Side-chain changes in a minibinder designed against bacterial peptide deformylase

Target sequence: MFNIMPEQLPIVTYGNKVLRKKTKPVTEISDDLIALIDNMFYTMHEADGVGLSAPQINENISVALVDISHDEKYKDVKPLILINPEILETHGESVYKEGCLSFPELRGDVNRPKKIYLRYYDLDMKEIKEEFDELQARVIQHEIDHLNGKLFIDYFTLDMLTESKLLLSNIKKRNIDTRYPILK

Starting binder sequence: METFKDFLREYLKDLPDEETEKIYKELKEKMKGYKELFEKVEKRGGWMKVLFPFLPEEIKIKFVKKMLEYLKENSKDNPELQEFIEEIEKKKE

Modelled complex:
């Protein structure tokens, strides 16, 4: 079931086909899935990430984690385990400079809805519908995109892509140093 | 939940909080000769604290049992500690 020590899983970086696939839904909560989620939390926290999706650790399943509680402003915001999440409604828009563990050192401005109404499932496979806003909504949308094969660079302007060209090429070739393990 | 103490309290939730606190304090006292081992279990609890509240009840029980088994496996030279940990395990049988 659980190892006494969780494992830090290698992060899948840009250029790997799994990041462009639509994920398969979770139909049951197994011991293996729970063990995977345990390792995903450990991986996310060791990499200082605020979100992580299963494709980023080479699993094509509809699971994402969000934990923004390291930020003092959001210290009381509970982590999220998002099973089969789907955005039902959106409202407003805002621009935020995003980063991603699958794109080491790359950041860029992305315009997304300010608020979302989300349907997802818990570890008992019970349906939850909940409204999110601010940073939490921002991170949720980023992670759900991963579950649909969408990456934050898909929102970049041509100028932003031009400025990022060398870094994207180096990431694709695995020619980059990271503080966390990456899948080679 | 904060630590291994909180997970142990959940495991022993049929007991009053005062009794669970007493059990944890006695475990900690008996672990004085195994400071690094106990710290590792506390650290594991810290890594699990995010996930643990989301777990189904039967899985929470399995997790705590695994931690207790780990303590037993790494303290075989102390029969008194072995026996105490076994008493904790029996409270959920």
């Amino acid at each position: 079931m659980f190892n006494i020590m969780p494992e830090q899983l290698p992060i899948v970086t840009y250029g790997n086909k799994v990041l462009r696939k639509k994920t398969k839904p979770v139909t049951e909560i197994s011991d293996d899935l729970i063990a995977l989620i345990d390792n995903m939390f450990y991986t996310m926290h060791e990499a200082d990430g605020v979100g992580l999706s299963a494709p980023q650790i080479n699993e094509n399943i509809s699971v994402a984690l969000v934990d923004i509680s390291h930020d003092e402003k959001y210290k009381d915001v509970k982590p999220l385990i998002l099973i089969n999440p789907e955005i039902l409604e959106t409202h407003g828009e805002s621009v935020y400079k995003e980063g991603c563990l699958s794109f080491p050192e790359l950041r860029g401005d992305v315009n997304r809805p300010k608020k979302i109404y989300l349907r997802y499932y818990d570890l008992d496979m019970k349906e939850i519908k909940e409204e999110f806003d601010e940073l939490q909504a921002r991170v949720i949308q980023h992670e759900i995109d991963h579950l649909n094969g969408k990456l934050f660079i898909d929102y970049f302007t041509l100028d932003m892509l031009t400025e990022s060209k060398l870094l994207l090429s180096n990431i694709k070739k695995r020619n980059i140093d990271t503080r966390y393990p990456i899948l080679k | 939940m904060e630590t291994f103490k909180d997970f142990l309290r959940e495991y022993l939730k049929d007991l009053p909080d005062e009794e669970t606190e007493k059990i944890y304090k006695e475990l900690k006292e008996k672990m004085k000769g195994y400071k690094e081992l106990f710290e590792k279990v506390e650290k594991r609890g810290g890594w699990m604290k995010v996930l643990f509240p989301f777990l189904p009840e039967e899985i929470k029980i399995k997790f705590v049992k695994k931690m207790l088994e780990y303590l037993k496996e790494n303290s075989k030279d102390n029969p008194e500690l072995q026996e105490f940990i076994e008493e904790i395990e029996k409270k959920k049988e």

The target, peptide deformylase, removes the formyl group from the first methionine of newly made bacterial proteins. The site comprises its N-terminal loop (M1 to P6), a helical stretch bearing D31, I34, I37, D38, F41, Y42 and H45, and nearby residues including I29, S30, P79, I81 and L123. The 93-residue binder faces this surface with helices 3 and 4 and the loop between them. All structures and changes in binding described here are computed predictions, with no experimental confirmation. Each mutant is made from, and compared with, the best design so far, called the template. Changes are always in the binder.

The L55V mutant's predicted affinity for the target decreases. In the template, binder L55 sits in the loop between helices 3 and 4 and rests against target I34. Valine is also hydrophobic, but it is shorter and branches closer to the backbone, so it may not reach I34 as well. The mutant cannot be placed reliably on the target, which leaves this explanation untested.

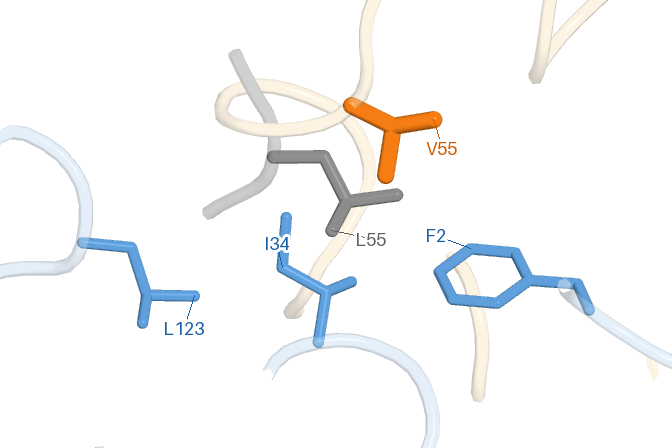
L55V near target F2, I34 and L123, with the old side chain in gray, the new one in orange and target residues in blue. Dashes in these pictures mark polar contacts in a single prediction; only those that persist from model to model count as bonds in the text.

What R44L+K66Q does to predicted binding is weaken it greatly. Binder R44, in helix 3, hydrogen-bonds to the backbone of target N3 and I4, lies against I4 and P6, and forms a salt bridge with D38. Binder K66, in helix 4, only grazes target F2. Leucine can make none of the arginine's polar bonds, and the pair of changes also removes two positive charges. The mutant has no dependable modelled pose, and the loss cannot be divided between the changes.

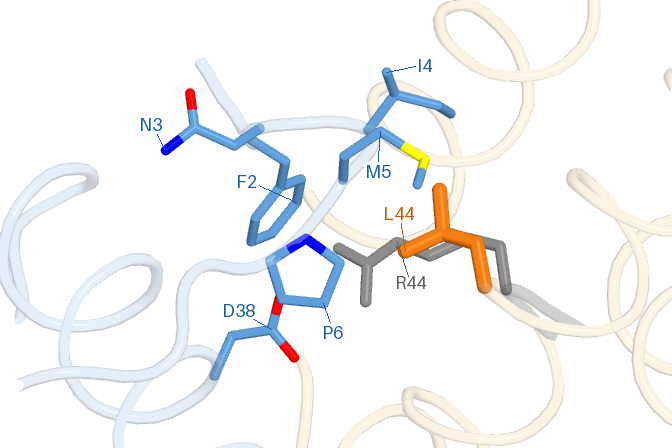
R44L beside target F2, N3, I4, M5, P6 and D38.

For R44Q alone, the computed call is worse. Glutamine can still donate hydrogen bonds, but it is shorter than arginine and neutral, so it cannot form the salt bridge with target D38. Its contacts are unknown because the predicted arrangement of the complex is uncertain. Polarity alone appears insufficient at this position.

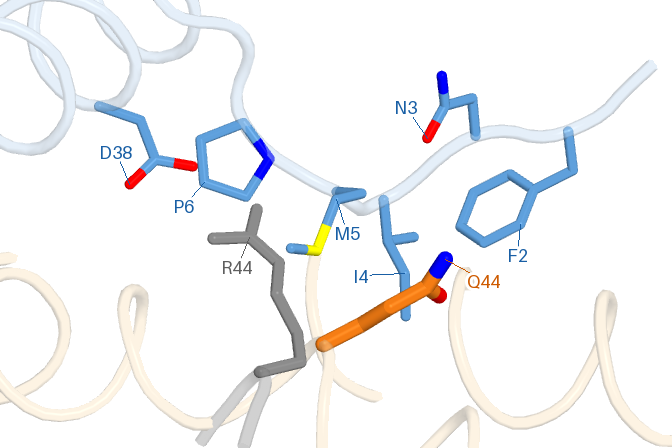
R44Q with target residues F2 to P6 and D38.

R44M pushes predicted binding downward. Methionine imitates the long, flexible stem that arginine lays against target I4 and P6, but lacks its charged, hydrogen-bonding tip. Again no trustworthy pose emerges. Together with the glutamine result, this suggests that the site needs arginine's combination of reach, charge and hydrogen-bond donors, which ties the target's N-terminal loop and its helix to a single binder residue.

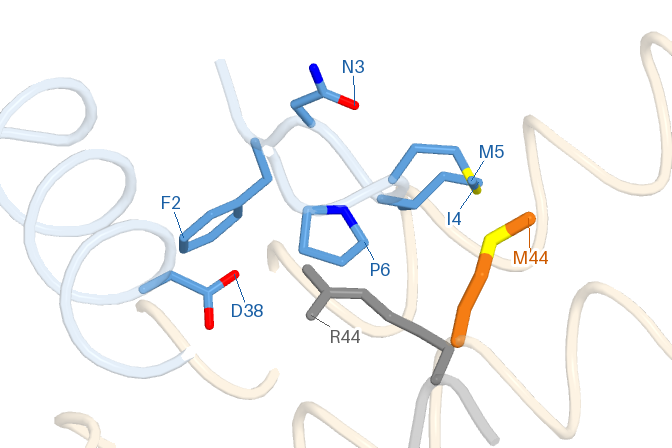
R44M and the target's N-terminal residues F2 to P6, together with D38.

The Y70E mutant's affinity is predicted to fall. Binder Y70, in helix 4, covers the side chain of target I4. Glutamate replaces a broad aromatic surface with a negative charge, which is likely a poor neighbor for an isoleucine. The model does not settle on a clear binding mode, so the new contacts cannot be read.

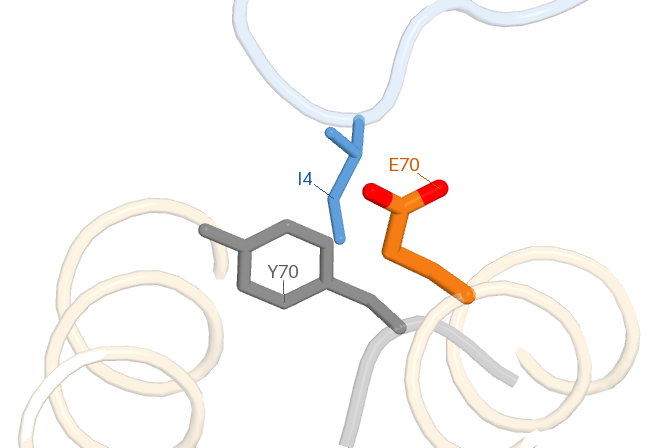
Y70E next to target I4.

The modelled effect of W47T is to strengthen binding. Binder W47, in helix 3, touches target M5, P6 and Y42, whereas the much smaller threonine touches only P6 in this model. Elsewhere, binder M67 comes into contact with target I4. Shedding the bulky ring may let the binder settle differently against the N-terminal loop, although the contacts do not clearly explain the gain. A side chain that touches more of the target is not necessarily a better one. W47T is carried forward into the template.

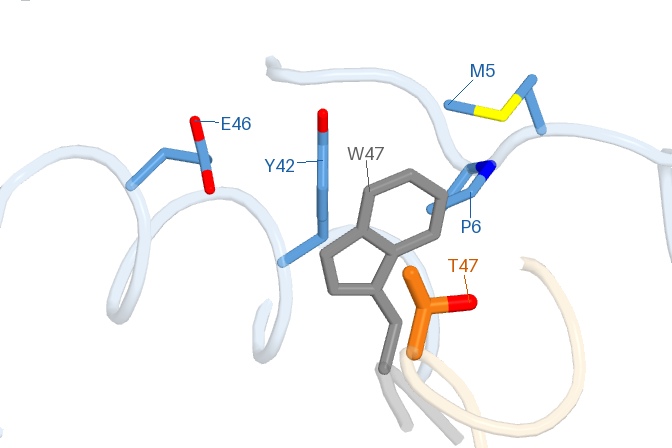
W47T among target M5, P6, Y42 and E46.

For I59W, the predicted verdict is much better. Binder I59, in helix 4, contacts target F2 and I34. Tryptophan keeps both, extends to M1, I29 and S30, and donates a hydrogen bond to D31. Binder K62 also gains contact with target F2, while binder F54 loses contact with target P79. The indole ring seems well suited to the space between the target's N-terminus and the start of its helix, offering a wide nonpolar face and an NH group for the nearby aspartate. The template now carries W47T+I59W.

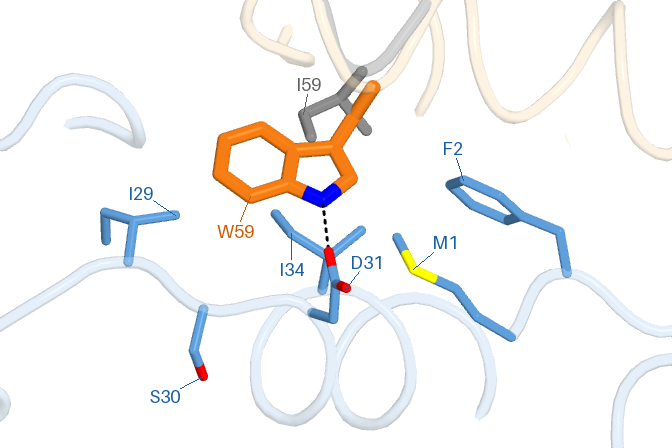
I59W surrounded by target M1, F2, I29, S30, D31 and I34.

K66P drives computed binding sharply downward. In the current template, binder K66 lies against target F2, while proline makes no lasting contact with the target. Binder K40, T47 and L51 also lose their contacts with target I4, P6 and I37, respectively, although R44 gains a hydrogen bond to the I4 backbone and W59 leans on D31. Proline lacks the backbone NH that a helix needs, so distortion of helix 4 is a plausible cause of such widespread changes.

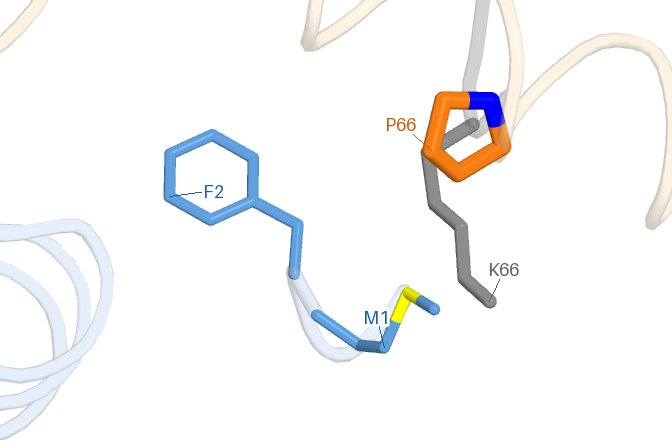
K66P near target M1 and F2.

The K62A mutant's predicted affinity drops steeply. Binder K62, in helix 4, both lies against target F2 and forms a salt bridge with D31. Alanine does neither and touches only M1. No other contact changes, so the loss probably comes from the lysine itself, whose hydrocarbon stem suits the phenylalanine and whose charged tip suits the aspartate.

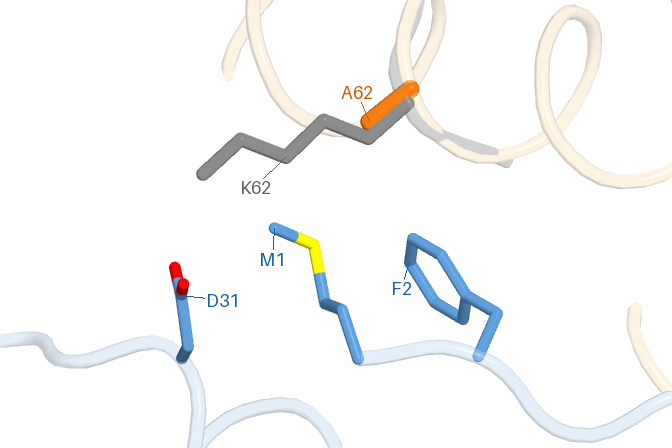
K62A with target M1, F2 and D31.

What L51I does in the prediction is weaken binding greatly. Binder L51, in helix 3, sits against I37, D38 and F41 on the target helix. Isoleucine keeps I37 and D38 but no longer reaches F41. Binder K40 loses target I4 and binder W59 loses I29, while R44 picks up M5 and a hydrogen bond to the I4 backbone. The two side chains are isomers, so shape is the likely issue: branching next to the backbone seems to fit this surface poorly.

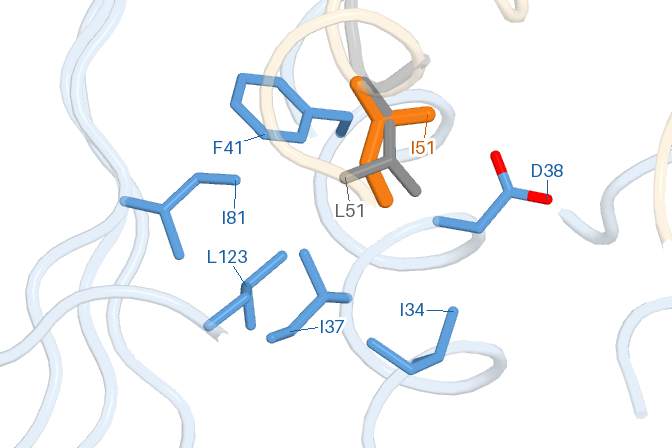
L51I facing target I34, I37, D38, F41, I81 and L123.

For F63L+M67I, the computed call is much worse. Both positions lie in helix 4. Binder F63 contacts target F2, which leucine fails to engage steadily, while isoleucine at 67 keeps the methionine's contact with I4. Binder R44 shifts its backbone hydrogen bond from target N3 to I4, and binder K40 and T47 lose I4 and P6; new contacts of R44 with M5 and of M48 with D38 do not compensate. Losing the aromatic partner of F2 is a plausible cause, but neither change is tested alone.

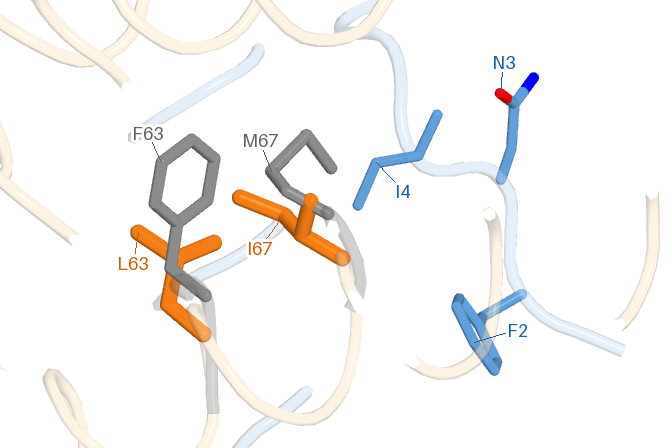
M67I and F63L beside target F2, N3 and I4.

L51M+F63W pushes expected binding far downward. Methionine at 51 keeps the leucine's contacts and adds target I34, but tryptophan at 63 has no stable contact with the target. Binder M48 also loses target F2, and W59 loses M1 and I29, despite some new contacts made by R44 and W59. The larger ring may disturb the packing around the target's N-terminus, though the methionine could share responsibility.

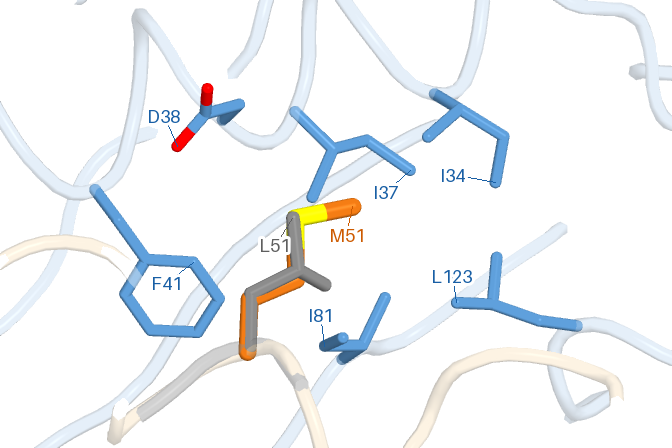
L51M opposite target I34, I37, D38, F41, I81 and L123.

The T47F+W59F mutant's predicted affinity is roughly maintained. Binder T47 contacts target P6 and Y42 in the current template's model, and phenylalanine adds M5. At 59, phenylalanine touches M1, S30, D31 and I34, but gives up F2, I29 and the hydrogen bond to D31. Binder F54 regains target P79. The changes may offset each other or may each matter little; in either case, that hydrogen bond appears dispensable in this combination. The template keeps T47 and W59.

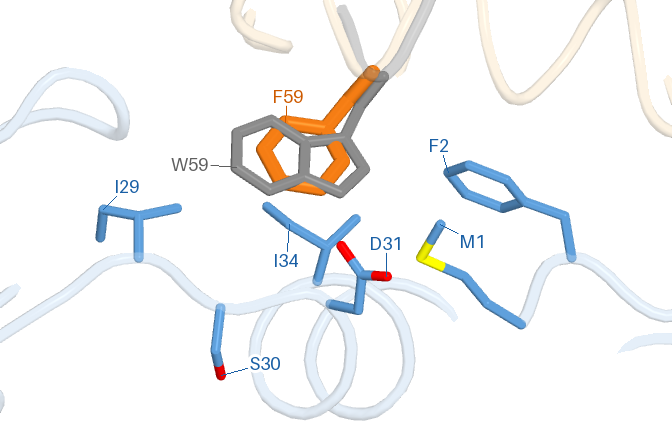
W59F among target M1, F2, I29, S30, D31 and I34.

The computed effect of K62Y is to weaken binding markedly. Tyrosine preserves the lysine's contact with target F2 but cannot form its salt bridge with D31. The neighboring binder W59 now merely rests against D31, losing that hydrogen bond and its contact with M1. Binder K40 also loses target I4, while R44 gains a bond to the I4 backbone. Alanine and tyrosine differ greatly in size, yet both give large losses, which points to the positive charge beside D31 as the important feature.

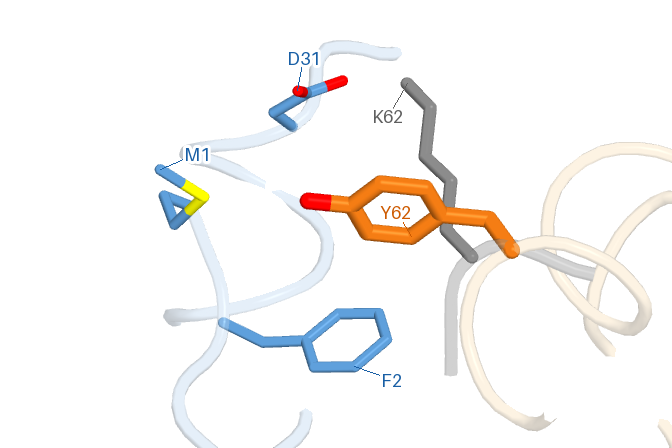
K62Y near target M1, F2 and D31.

For P79E+E89L, the predicted verdict is better. Both residues belong to binder helix 5 (this P79 is distinct from the target's P79), and neither position contacts the target steadily before or after the change. The contacts therefore do not explain the gain. Glutamate and leucine both favor helices and might steady the binder's fold, but this is conjecture, and the two contributions are not separated. Both changes join the template.

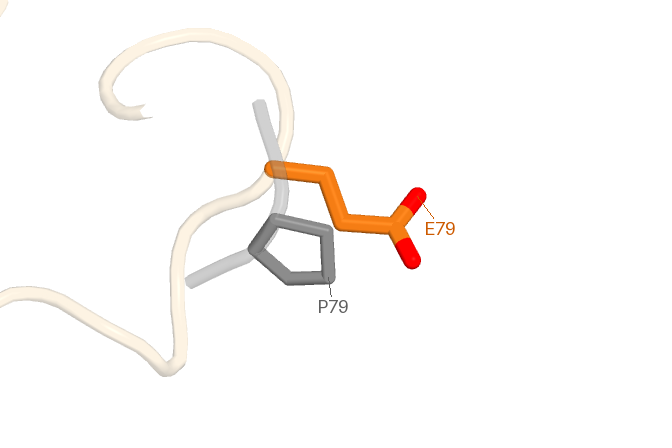
Binder change P79E, with no target residue close enough to be drawn.

L51F+F63Y sends modelled binding steeply downward. Phenylalanine at 51 keeps the leucine's contacts and also reaches target I34, I81 and L123. Tyrosine at 63 leaves target F2 and instead hydrogen-bonds to D38. Binder M48 loses F2, W59 loses M1, and R44 trades its bond to the N3 backbone for one to I4. Binder R44 and F54 gain target M5 and P79, respectively. The added contacts seem not to make up for a looser hold on the N-terminus, although neither change can be blamed individually.

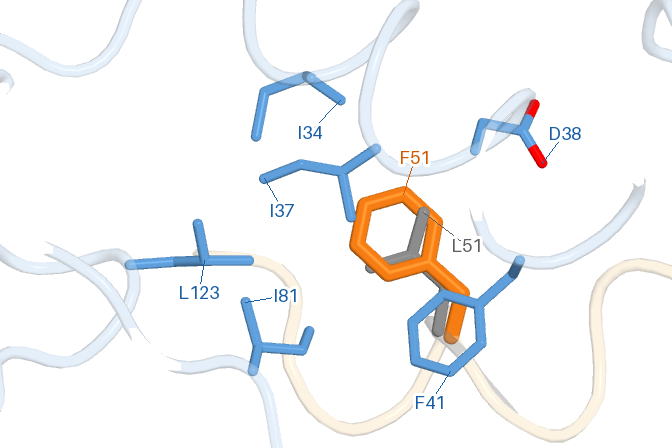
L51F against target I34, I37, D38, F41, I81 and L123.

The best design overall carries W47T+I59W+P79E+E89L. It is predicted to bind much better than the starting design, and its interface is modelled with confidence.

Final binder sequence: METFKDFLREYLKDLPDEETEKIYKELKEKMKGYKELFEKVEKRGGTMKVLFPFLPEEWKIKFVKKMLEYLKENSKDNEELQEFIEEILKKKE

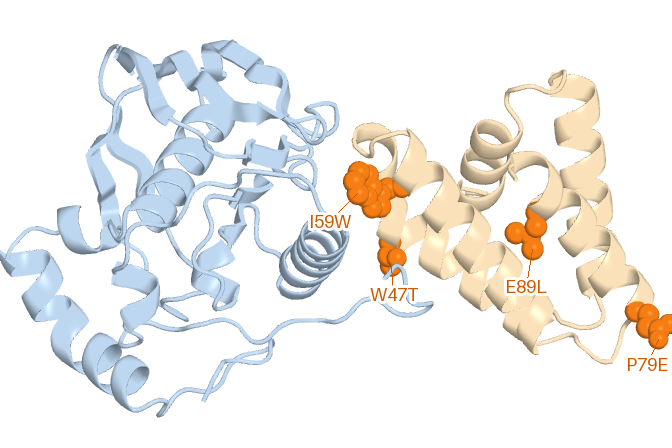
The whole final complex, with the target in pale blue, the binder in pale orange and side chains that differ from the start as orange spheres.

The predictions favor a binder that holds the target's N-terminal loop and the adjacent helix together, using nonpolar packing flanked by salt bridges. They favor arginine at binder position 44, for target D38 and the loop backbone, and lysine at 62, for target D31 and F2. Position 59 does best with a large aromatic side chain, with tryptophan giving the largest single predicted gain, while 47 prefers threonine to tryptophan. Leucine is favored at 51 and 55 against the target helix, and tyrosine at 70 over target I4. Phenylalanine at 63 appears worth keeping: every replacement loses target F2, although each comes with a second change.

The predictions disfavor removing the positive charge at 44 or 62, placing beta-branched residues at 51 or 55, putting an acid beside target I4, and introducing proline within helix 4. They also give no support to adding contacts along the target helix at the expense of those with its N-terminus.